# Varying a nanobody against a bacterial regulatory protein

The target was a regulatory protein from bacteria.

Target sequence: MMISIGYRNYLLAERIVAIVSPETRPTRNLIAGAKERGMLVDATMGKKTKSVIVTNSNHVVLSANSADTIVHRIEMSGEKIRVDEEN

Starting nanobody sequence, numbered sequentially rather than by an antibody scheme: QVQLQESGGGLVQAGGSLRLSCAASGSTFRLFFMGWYRQAPGKEREFVAGIFGNTLPVYADSVKGRFTISRDNDTVYLQMNSLKPEDTAVYYCAADLLSRGGVASGEEYWGQGTQVTVSS

Here is the predicted structure of the unmutated complex.
């Protein structure tokens, strides 16, 4: 099932392992490591990062949507993904 | 509830090695992040190394290449090689939980700390 992570970017919900805060030092180091490995996906379109998504493929995905917004979309599993939520 | 128990601290000569362990017990379901912070006298606590899930280690720049973190289920290990006097600190194990739905819950747990002293 696909969910929106903002700006017409989509992620398979079943590939999400965790959604973590962008504000902690370990998370900042996680982001930097993913960038060095070529495994960072920046889906913020230049806006402030509000959530950091870890996938089961060890990609790190940056979203301008809050963790609560993304969780709400996951909990509404089976509903259509709303492409206009961030636009 | 999660309890964290550190072990392996002690006194070591500069250039030496120590291995820290931290065992988590209790309701360890959804332990996603486990790691180590340290605090030297008169300084703020700083991040040392951690591991997200079982596969994503992260390190502070000051310890890269000298320290190695690993995890076996609910136990995290920190191998500290080439120790320097500036590594002297109390080392704290930390763990962060995910809530239902896989989001960091804001619940964090800390061990009581283990002293590491590196003499010149």
């Amino acid at each position: 099932m696909m969910i929106s992570i903002g700006y017409r970017n989509y992620l398979l919900a079943e590939r999400i392992v965790a959604i973590v805060s962008p504000e902690t030092r370990p998370t900042r180091n996680l982001i930097a490591g993913a960038k060095e490995r070529g495994m960072l996906v920046d889906a913020t379109m230049g806006k402030k990062t509000k959530s950091v998504i870890v996938t089961n493929s060890n990609h790190v995905v940056l979203s301008a949507n809050s963790a609560d917004t993304i969780v709400h979309r996951i909990e509404m599993s089976g509903e259509k993904i709303r492409v206009d939520e961030e636009n | 509830q999660v309890q964290l128990q550190e072990s392996g601290g002690g006194l070591v000569q500069a250039g030496g090695s120590l291995r820290l362990s931290c065992a988590a017990s209790g309701s360890t379901f959804r332990l996603f992040f486990m790691g180590w912070y340290r605090q030297a006298p008169g300084k703020e606590r700083e991040f040392v190394a951690g591991i997200f899930g079982n596969t994503l280690p992260v390190y502070a720049d000051s310890v890269k290449g000298r320290f190695t973190i690993s995890r076996d289920n609910d136990t995290v290990y920190l191998q500290m090689n080439s120790l320097k006097p500036e590594d002297t600190a109390v080392y704290y194990c930390a763990a962060d939980l995910l809530s239902r739905g896989g989001v960091a819950s804001g619940e964090e747990y800390w061990g009581q700390g283990t002293q590491v002293t590196v003499s010149s």

All structures and binding outcomes described here were computed predictions, not measurements.

## F52P/Y59F

F52P/Y59F was predicted to reduce affinity sharply. In the starting design, our first template, CDR2 residue F52 lay against target P26 and L30, while the backbone of Y59 hydrogen-bonded to target N29. The variant could not be placed reliably on the target. Proline removes the aromatic ring and constrains the backbone, making it a likelier cause than the loss of a hydroxyl at 59. Neither change was kept.

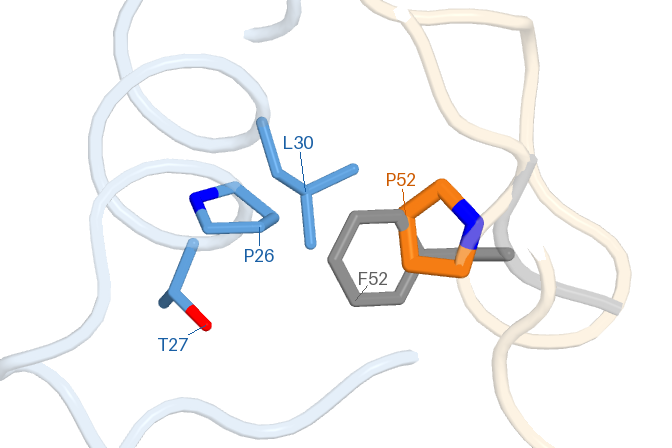
F52P laid onto the template's pose near target P26, T27 and L30, with the old side chain gray, the new one orange and target residues blue. Here and below, any dashes link polar atoms that lie close in one sampled model; the description keeps to bonds found in a majority of the models.

## E108L

With E108L in place, the binder was predicted to outbind the template by a wide margin. Neither glutamate nor leucine at this CDR3 position made lasting contact with the target. Elsewhere, binder F52 gained target V20 and binder V58 gained target P26, while framework F47 left target N29. Replacing a charge with a hydrophobic group may have changed how the loop settled, an indirect effect that the contacts could not establish. This variant became the template.

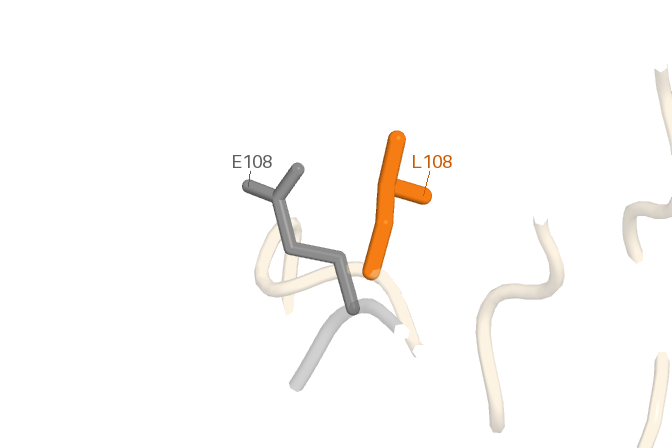
E108L, with no target residue near enough to be drawn.

## L56Y/G101T/G102S

Set against the template, L56Y/G101T/G102S had inferior predicted binding. In CDR2, Y56 kept leucine's contacts with target L30 and N58, reached target R37 and V60, and hydrogen-bonded to R37 and the N58 backbone. In CDR3, T101 settled against target V71, and S102 retained the backbone hydrogen bond to target I19. Binder F52, however, lost target V20. The added contacts did not amount to a better design, and the changes were dropped.

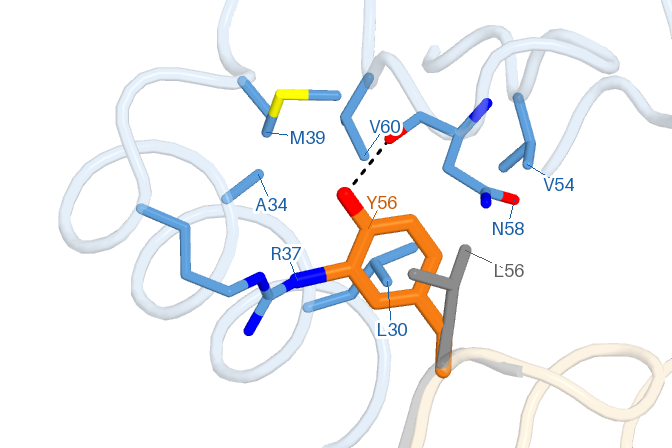
L56Y among target residues including L30, R37, N58 and V60.

## S99T/G102F

Predicted binding improved with S99T/G102F, both in CDR3. Position 99 made no persistent contact before or after. F102 preserved the backbone bond to target I19 and laid its ring against target I19, V71 and I74, a hydrophobic patch that glycine had no side chain to cover. Binder R100 also gained a salt bridge to target D68 and contact with V71, while binder L98 and V103 lost target A18 and A67, respectively. Covering the patch plausibly helped, although neither change was tested alone. Both entered the template.

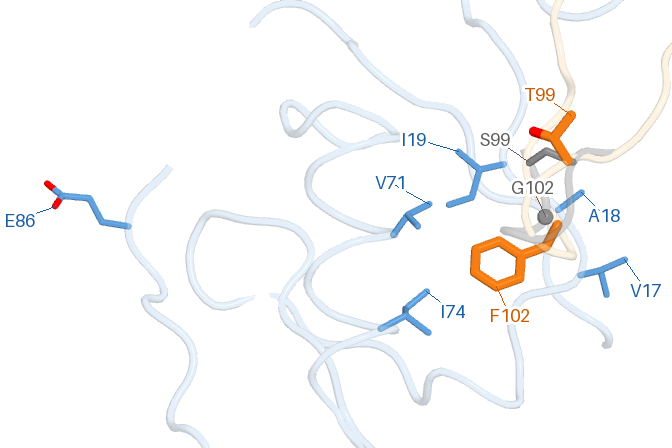
G102F and S99T, with target residues including I19, V71 and I74.

## R30G/R100K

Introducing R30G/R100K gave much looser predicted binding. R30 in CDR1 had only grazed target V17, and glycine held no contact there. In CDR3, R100 had paired with target D68 and rested on V71, whereas lysine kept the positive charge but neither interaction. It would be tempting to blame the salt bridge, but glycine might have loosened CDR1, and this variant could not separate the two changes. The template stood.

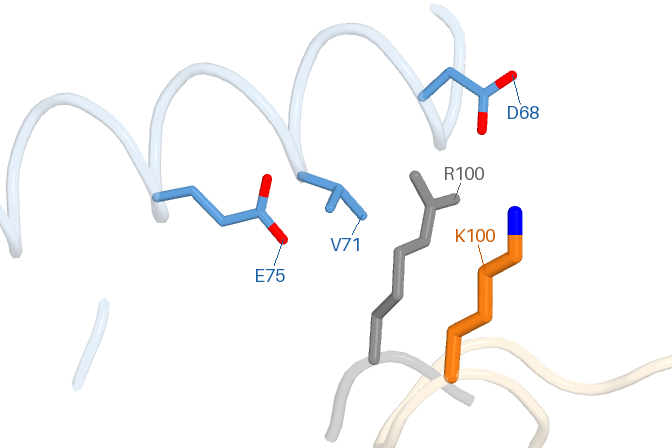
R100K beside target D68, V71 and E75.

## L31I/L97G/F102L

The prediction for L31I/L97G/F102L was that binding would be improved. Positions 31 in CDR1 and 97 in CDR3 had no stable target contact in either form. L102 kept the backbone bond to target I19 but gave up the ring's packing against I19, V71 and I74, so that packing was evidently dispensable in this combination.

Binder A104 gained a backbone hydrogen bond to target S21 while losing V20, and binder V103 shifted from target I19 to A67. CDR3 may have aligned better along the edge of the target strand, though no single change could take the credit. All three were carried forward.

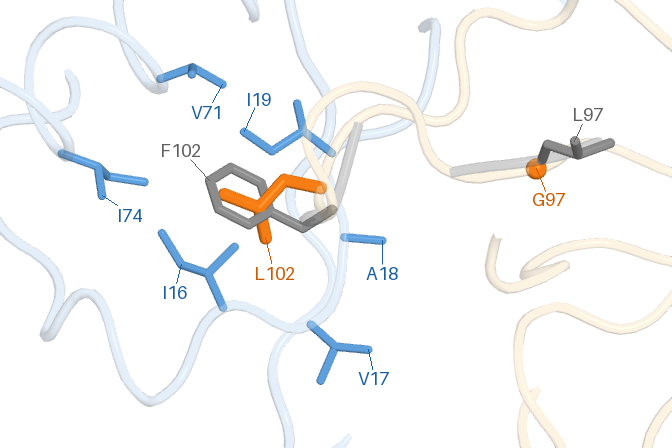
F102L and L97G, with target residues including I19, V71 and I74.

## F52L/S105A

F52L/S105A was predicted to be strongly affinity-reducing. In the template, F52 spanned target V20, P26 and L30, whereas S105 in CDR3 merely brushed target S21. No trustworthy bound arrangement emerged for the variant. Leucine is hydrophobic but may be unable to fill the space of a flat ring, although S105A could also have contributed. Both were discarded.

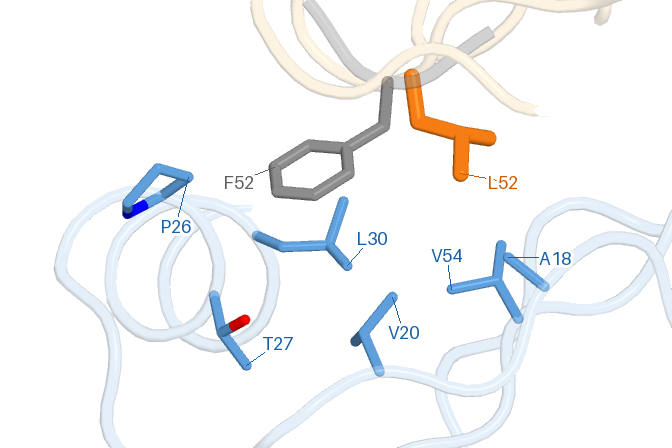
F52L near target residues including V20, P26 and L30.

## F52W/A104F

With F52W/A104F in place, the binder was predicted to fall far short of the template. W52 retained target P26 and L30 but traded V20 for T27. F104 touched target V20 and kept its backbone bond to I19, but lost the one to S21. Binder F32 also lost target V20, and framework F47 moved from target R25 and P26 to N29.

The larger rings may have pushed the interface out of register. New contacts, including a salt bridge from binder K64 to target E36, did not compensate, and the template was retained.

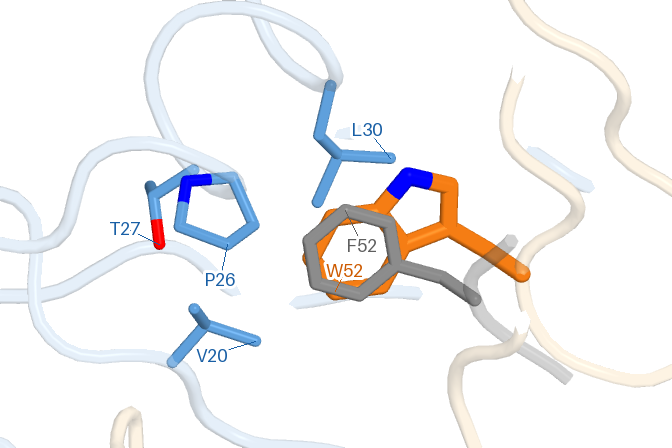
F52W beside target V20, P26, T27 and L30.

## I31L/T99S/L108E

Compared with the template, I31L/T99S/L108E was far inferior in predicted binding. Each change restored a starting residue, and none of these positions held the target before or after. Framework Y37 gained target P26, and binder R100 lost V71 on the target, which explained little. The result agreed with the earlier benefit of E108L alone, suggesting that the returning glutamate was at least partly responsible. The reversions were not kept.

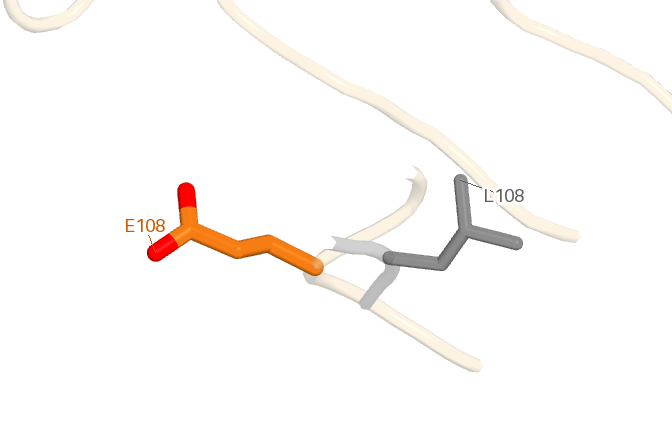
L108E, with no target residue within drawing distance.

## A104P/G106K

Modelled binding worsened greatly with A104P/G106K in CDR3. A104 had formed backbone hydrogen bonds with target I19 and S21, while proline only leaned on V20. Proline lacks the amide hydrogen needed to donate such a bond, so it probably disrupted the strand pairing. K106 did not hold on to target S21 or T24, which glycine had skimmed. Binder L98 gained target A18, but binder F52 lost target V20. The template stayed as it was.

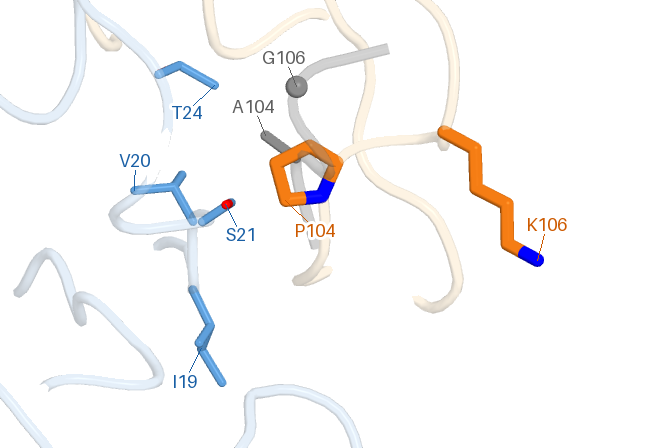
A104P and G106K beside target I19, V20, S21 and T24.

## R100G

When R100G was introduced, predicted binding stayed about level. The CDR3 arginine had formed salt bridges with target D68 and E75 and lain against V71, and glycine did none of this. Exposed salt bridges often contribute little, because forming them costs hydration and side-chain freedom, and that may have applied here. By inference, the loss with R30G/R100K probably involved more than a missing salt bridge. The template kept R100.

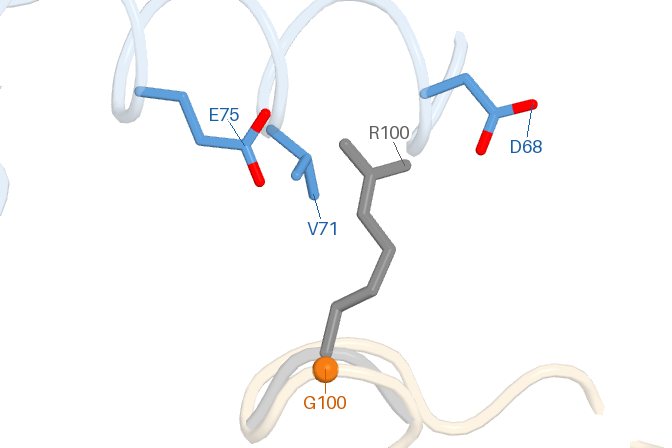
R100G near target D68, V71 and E75.

## L98V

L98V was expected to leave binding essentially untouched. This CDR3 leucine had made only glancing contact with target V17 and A18, and the shorter valine made none that lasted. Binder R30 picked up a hydrogen bond to the target V17 backbone. Position 98 appeared peripheral enough to tolerate the trim, but with no clear gain, L98 remained.

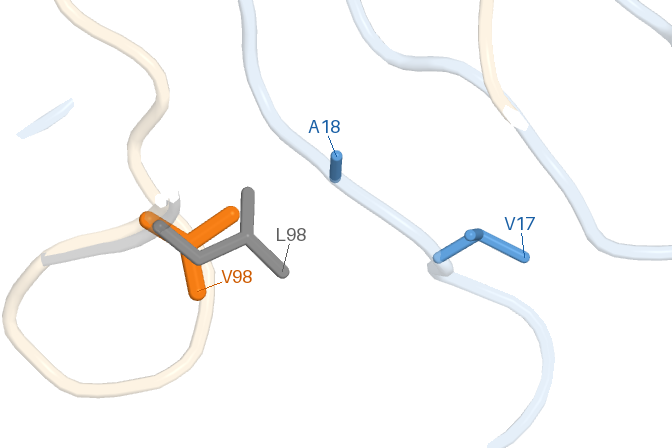
L98V beside target V17 and A18.

## V58D/L102G/L108E

V58D/L102G/L108E came out as severely affinity-reducing in the prediction. V58 in CDR2 had sat against target P26, N29 and L30, L102 had bonded to the target I19 backbone, and L108 had no steady partner. The variant yielded no dependable complex. Aspartate would put a charge against a largely nonpolar helix face, a plausible penalty, but the variant also undid the favorable E108L and made CDR3 more flexible. It was set aside.

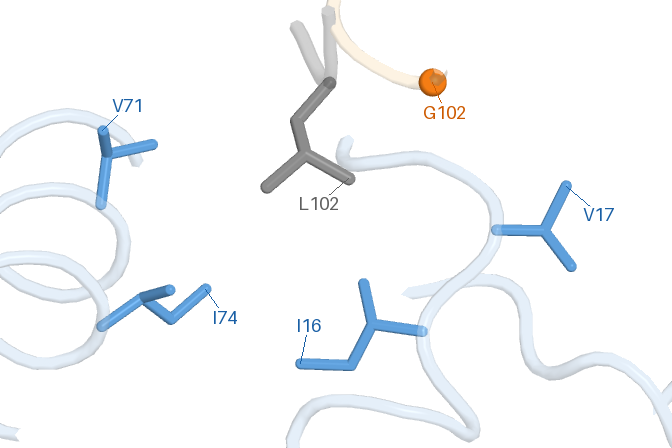
L102G laid onto the template's pose near target I16, V17, V71 and I74.

## R30Y/L56F/L102I

Carrying R30Y/L56F/L102I, the binder was predicted to underperform the template badly. Y30 lost arginine's faint touch on target V17. F56 added target G33, A34 and R37 to the existing L30 and N58 contacts, and I102 added packing against target I16 and I19 while keeping its backbone bond.

Although neighboring CDR2 residues also gained contacts, framework F47 slid from target R25 and P26 to N29, and binder F52 lost target V20. As with tyrosine, a ring at 56 may have drawn CDR2 away from its better seat. None of the changes was adopted.

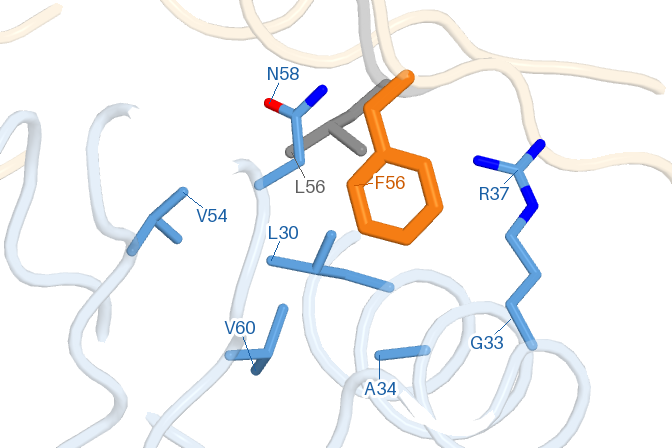
L56F among target residues including L30, G33, A34, R37 and N58.

## T55G/V58D/L102F

Against the template, the computed binding of T55G/V58D/L102F was much poorer. Binder T55 had hydrogen-bonded to target N58, binder V58 had covered the helix at target P26, N29 and L30, and binder L102 had paired with target I19. The variant's placement was too uncertain to read contacts from. Since F102 had featured in an earlier improvement, suspicion fell more on CDR2, particularly the recurring aspartate. The template was unchanged.

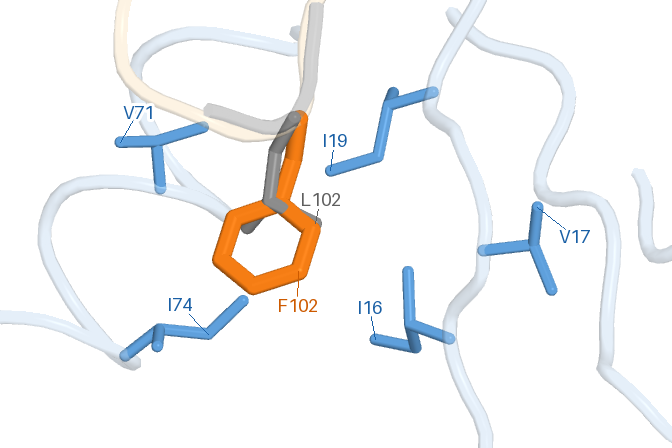
L102F near target residues including I19, V71 and I74.

## F32N/Y59Q/V103W

Predicted binding fell steeply with F32N/Y59Q/V103W. F32 in CDR1 had covered target V17, A18, V20 and V54, the backbone of binder Y59 had bonded to target N29, and V103 in CDR3 had met target A67. No reliable complex was obtained. A small, polar asparagine seemed poorly suited to the hydrophobic strand surface, and tryptophan may have crowded the helix, but their effects could not be separated. The changes were dropped.

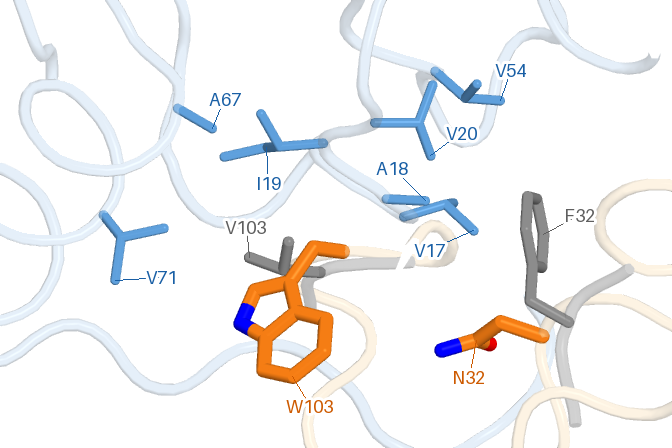
F32N and V103W, with target residues including V17, A18, V20, V54 and A67.

## F33I/V58I

Introducing F33I/V58I led to far looser modelled binding. F33 in CDR1 had rested on target P26, whereas isoleucine only grazed V20. I58 kept valine's partners, target P26, N29 and L30. The hydrogen bonds from binder Y59 to target N29 and from binder A104 to target S21 disappeared, and CDR3 packing shifted. Aromatic rings stack well on proline, so losing F33 may have mattered, as may the extra bulk at 58. Neither change was kept.

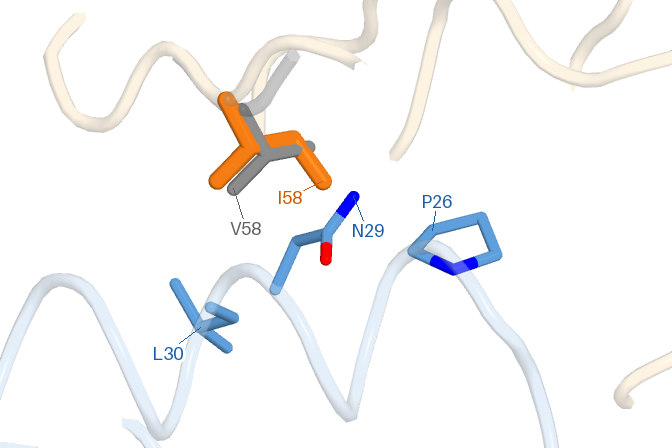
V58I beside target P26, N29 and L30.

## R30Y/V58I/A104F

The prediction for R30Y/V58I/A104F was that binding would be heavily compromised. In the template, R30 lightly touched target V17, V58 lay on the helix around target N29, and A104 paired with target I19 and S21. The variant had no convincing placement, so its contacts offered no explanation. Each change had already appeared in a much poorer variant, though never alone. The template was retained.

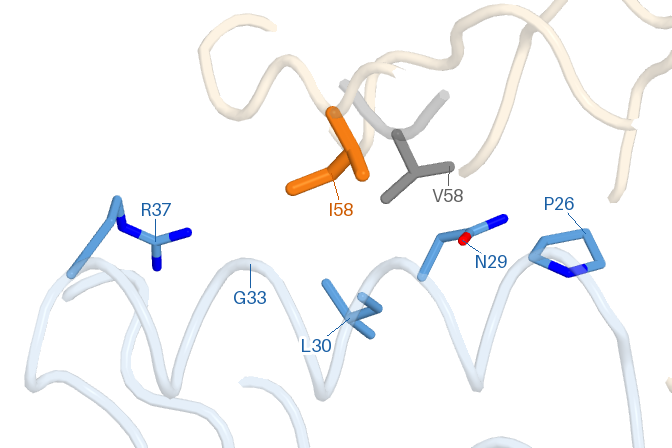
V58I with target P26, N29, L30, G33 and R37.

## The resulting design

The best design carried L31I/L97G/S99T/G102L/E108L. It had a confidently modelled interface and was predicted to bind far better than the starting nanobody.

Final sequence: QVQLQESGGGLVQAGGSLRLSCAASGSTFRIFFMGWYRQAPGKEREFVAGIFGNTLPVYADSVKGRFTISRDNDTVYLQMNSLKPEDTAVYYCAADGLTRGLVASGELYWGQGTQVTVSS

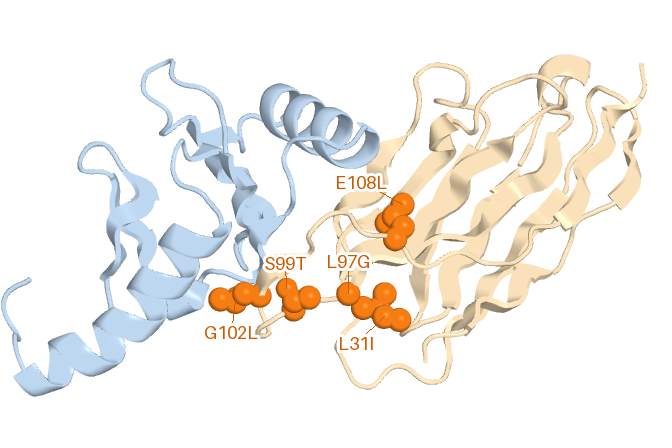
The whole final complex, with the target pale blue, the binder pale orange and side chains that differ from the start as orange spheres.

## What this target wants from a binder

The predictions favored closely fitted hydrophobic side chains. Binder F32 covered the target strands at V17, A18, V20 and V54, while binder F33, F47 and F52 gathered aromatic rings around target P26, with F52 also reaching V20 and L30. Modest aliphatic residues, binder L56 and V58, suited the helix around target L30, supported by hydrogen bonds from binder T55 to target N58 and from the Y59 backbone to target N29.

In CDR3, the predictions favored backbone pairing with target I19 and S21 through L102 and a small A104, with V103 against target A67. They also strongly preferred leucine to glutamate at binder position 108, despite its lack of direct contact. The salt bridges of binder R100 were dispensable, and valine was tolerated at 98.

The changes to avoid, inferred from variants that combined several, were replacing the binder's rings at 32, 33 or 52, placing aspartate or isoleucine at 58, adding a ring at 56 or 104, and putting proline at 104. Extra contacts alone were a poor guide to predicted binding, especially when they came at the expense of the fit around target V20 and P26.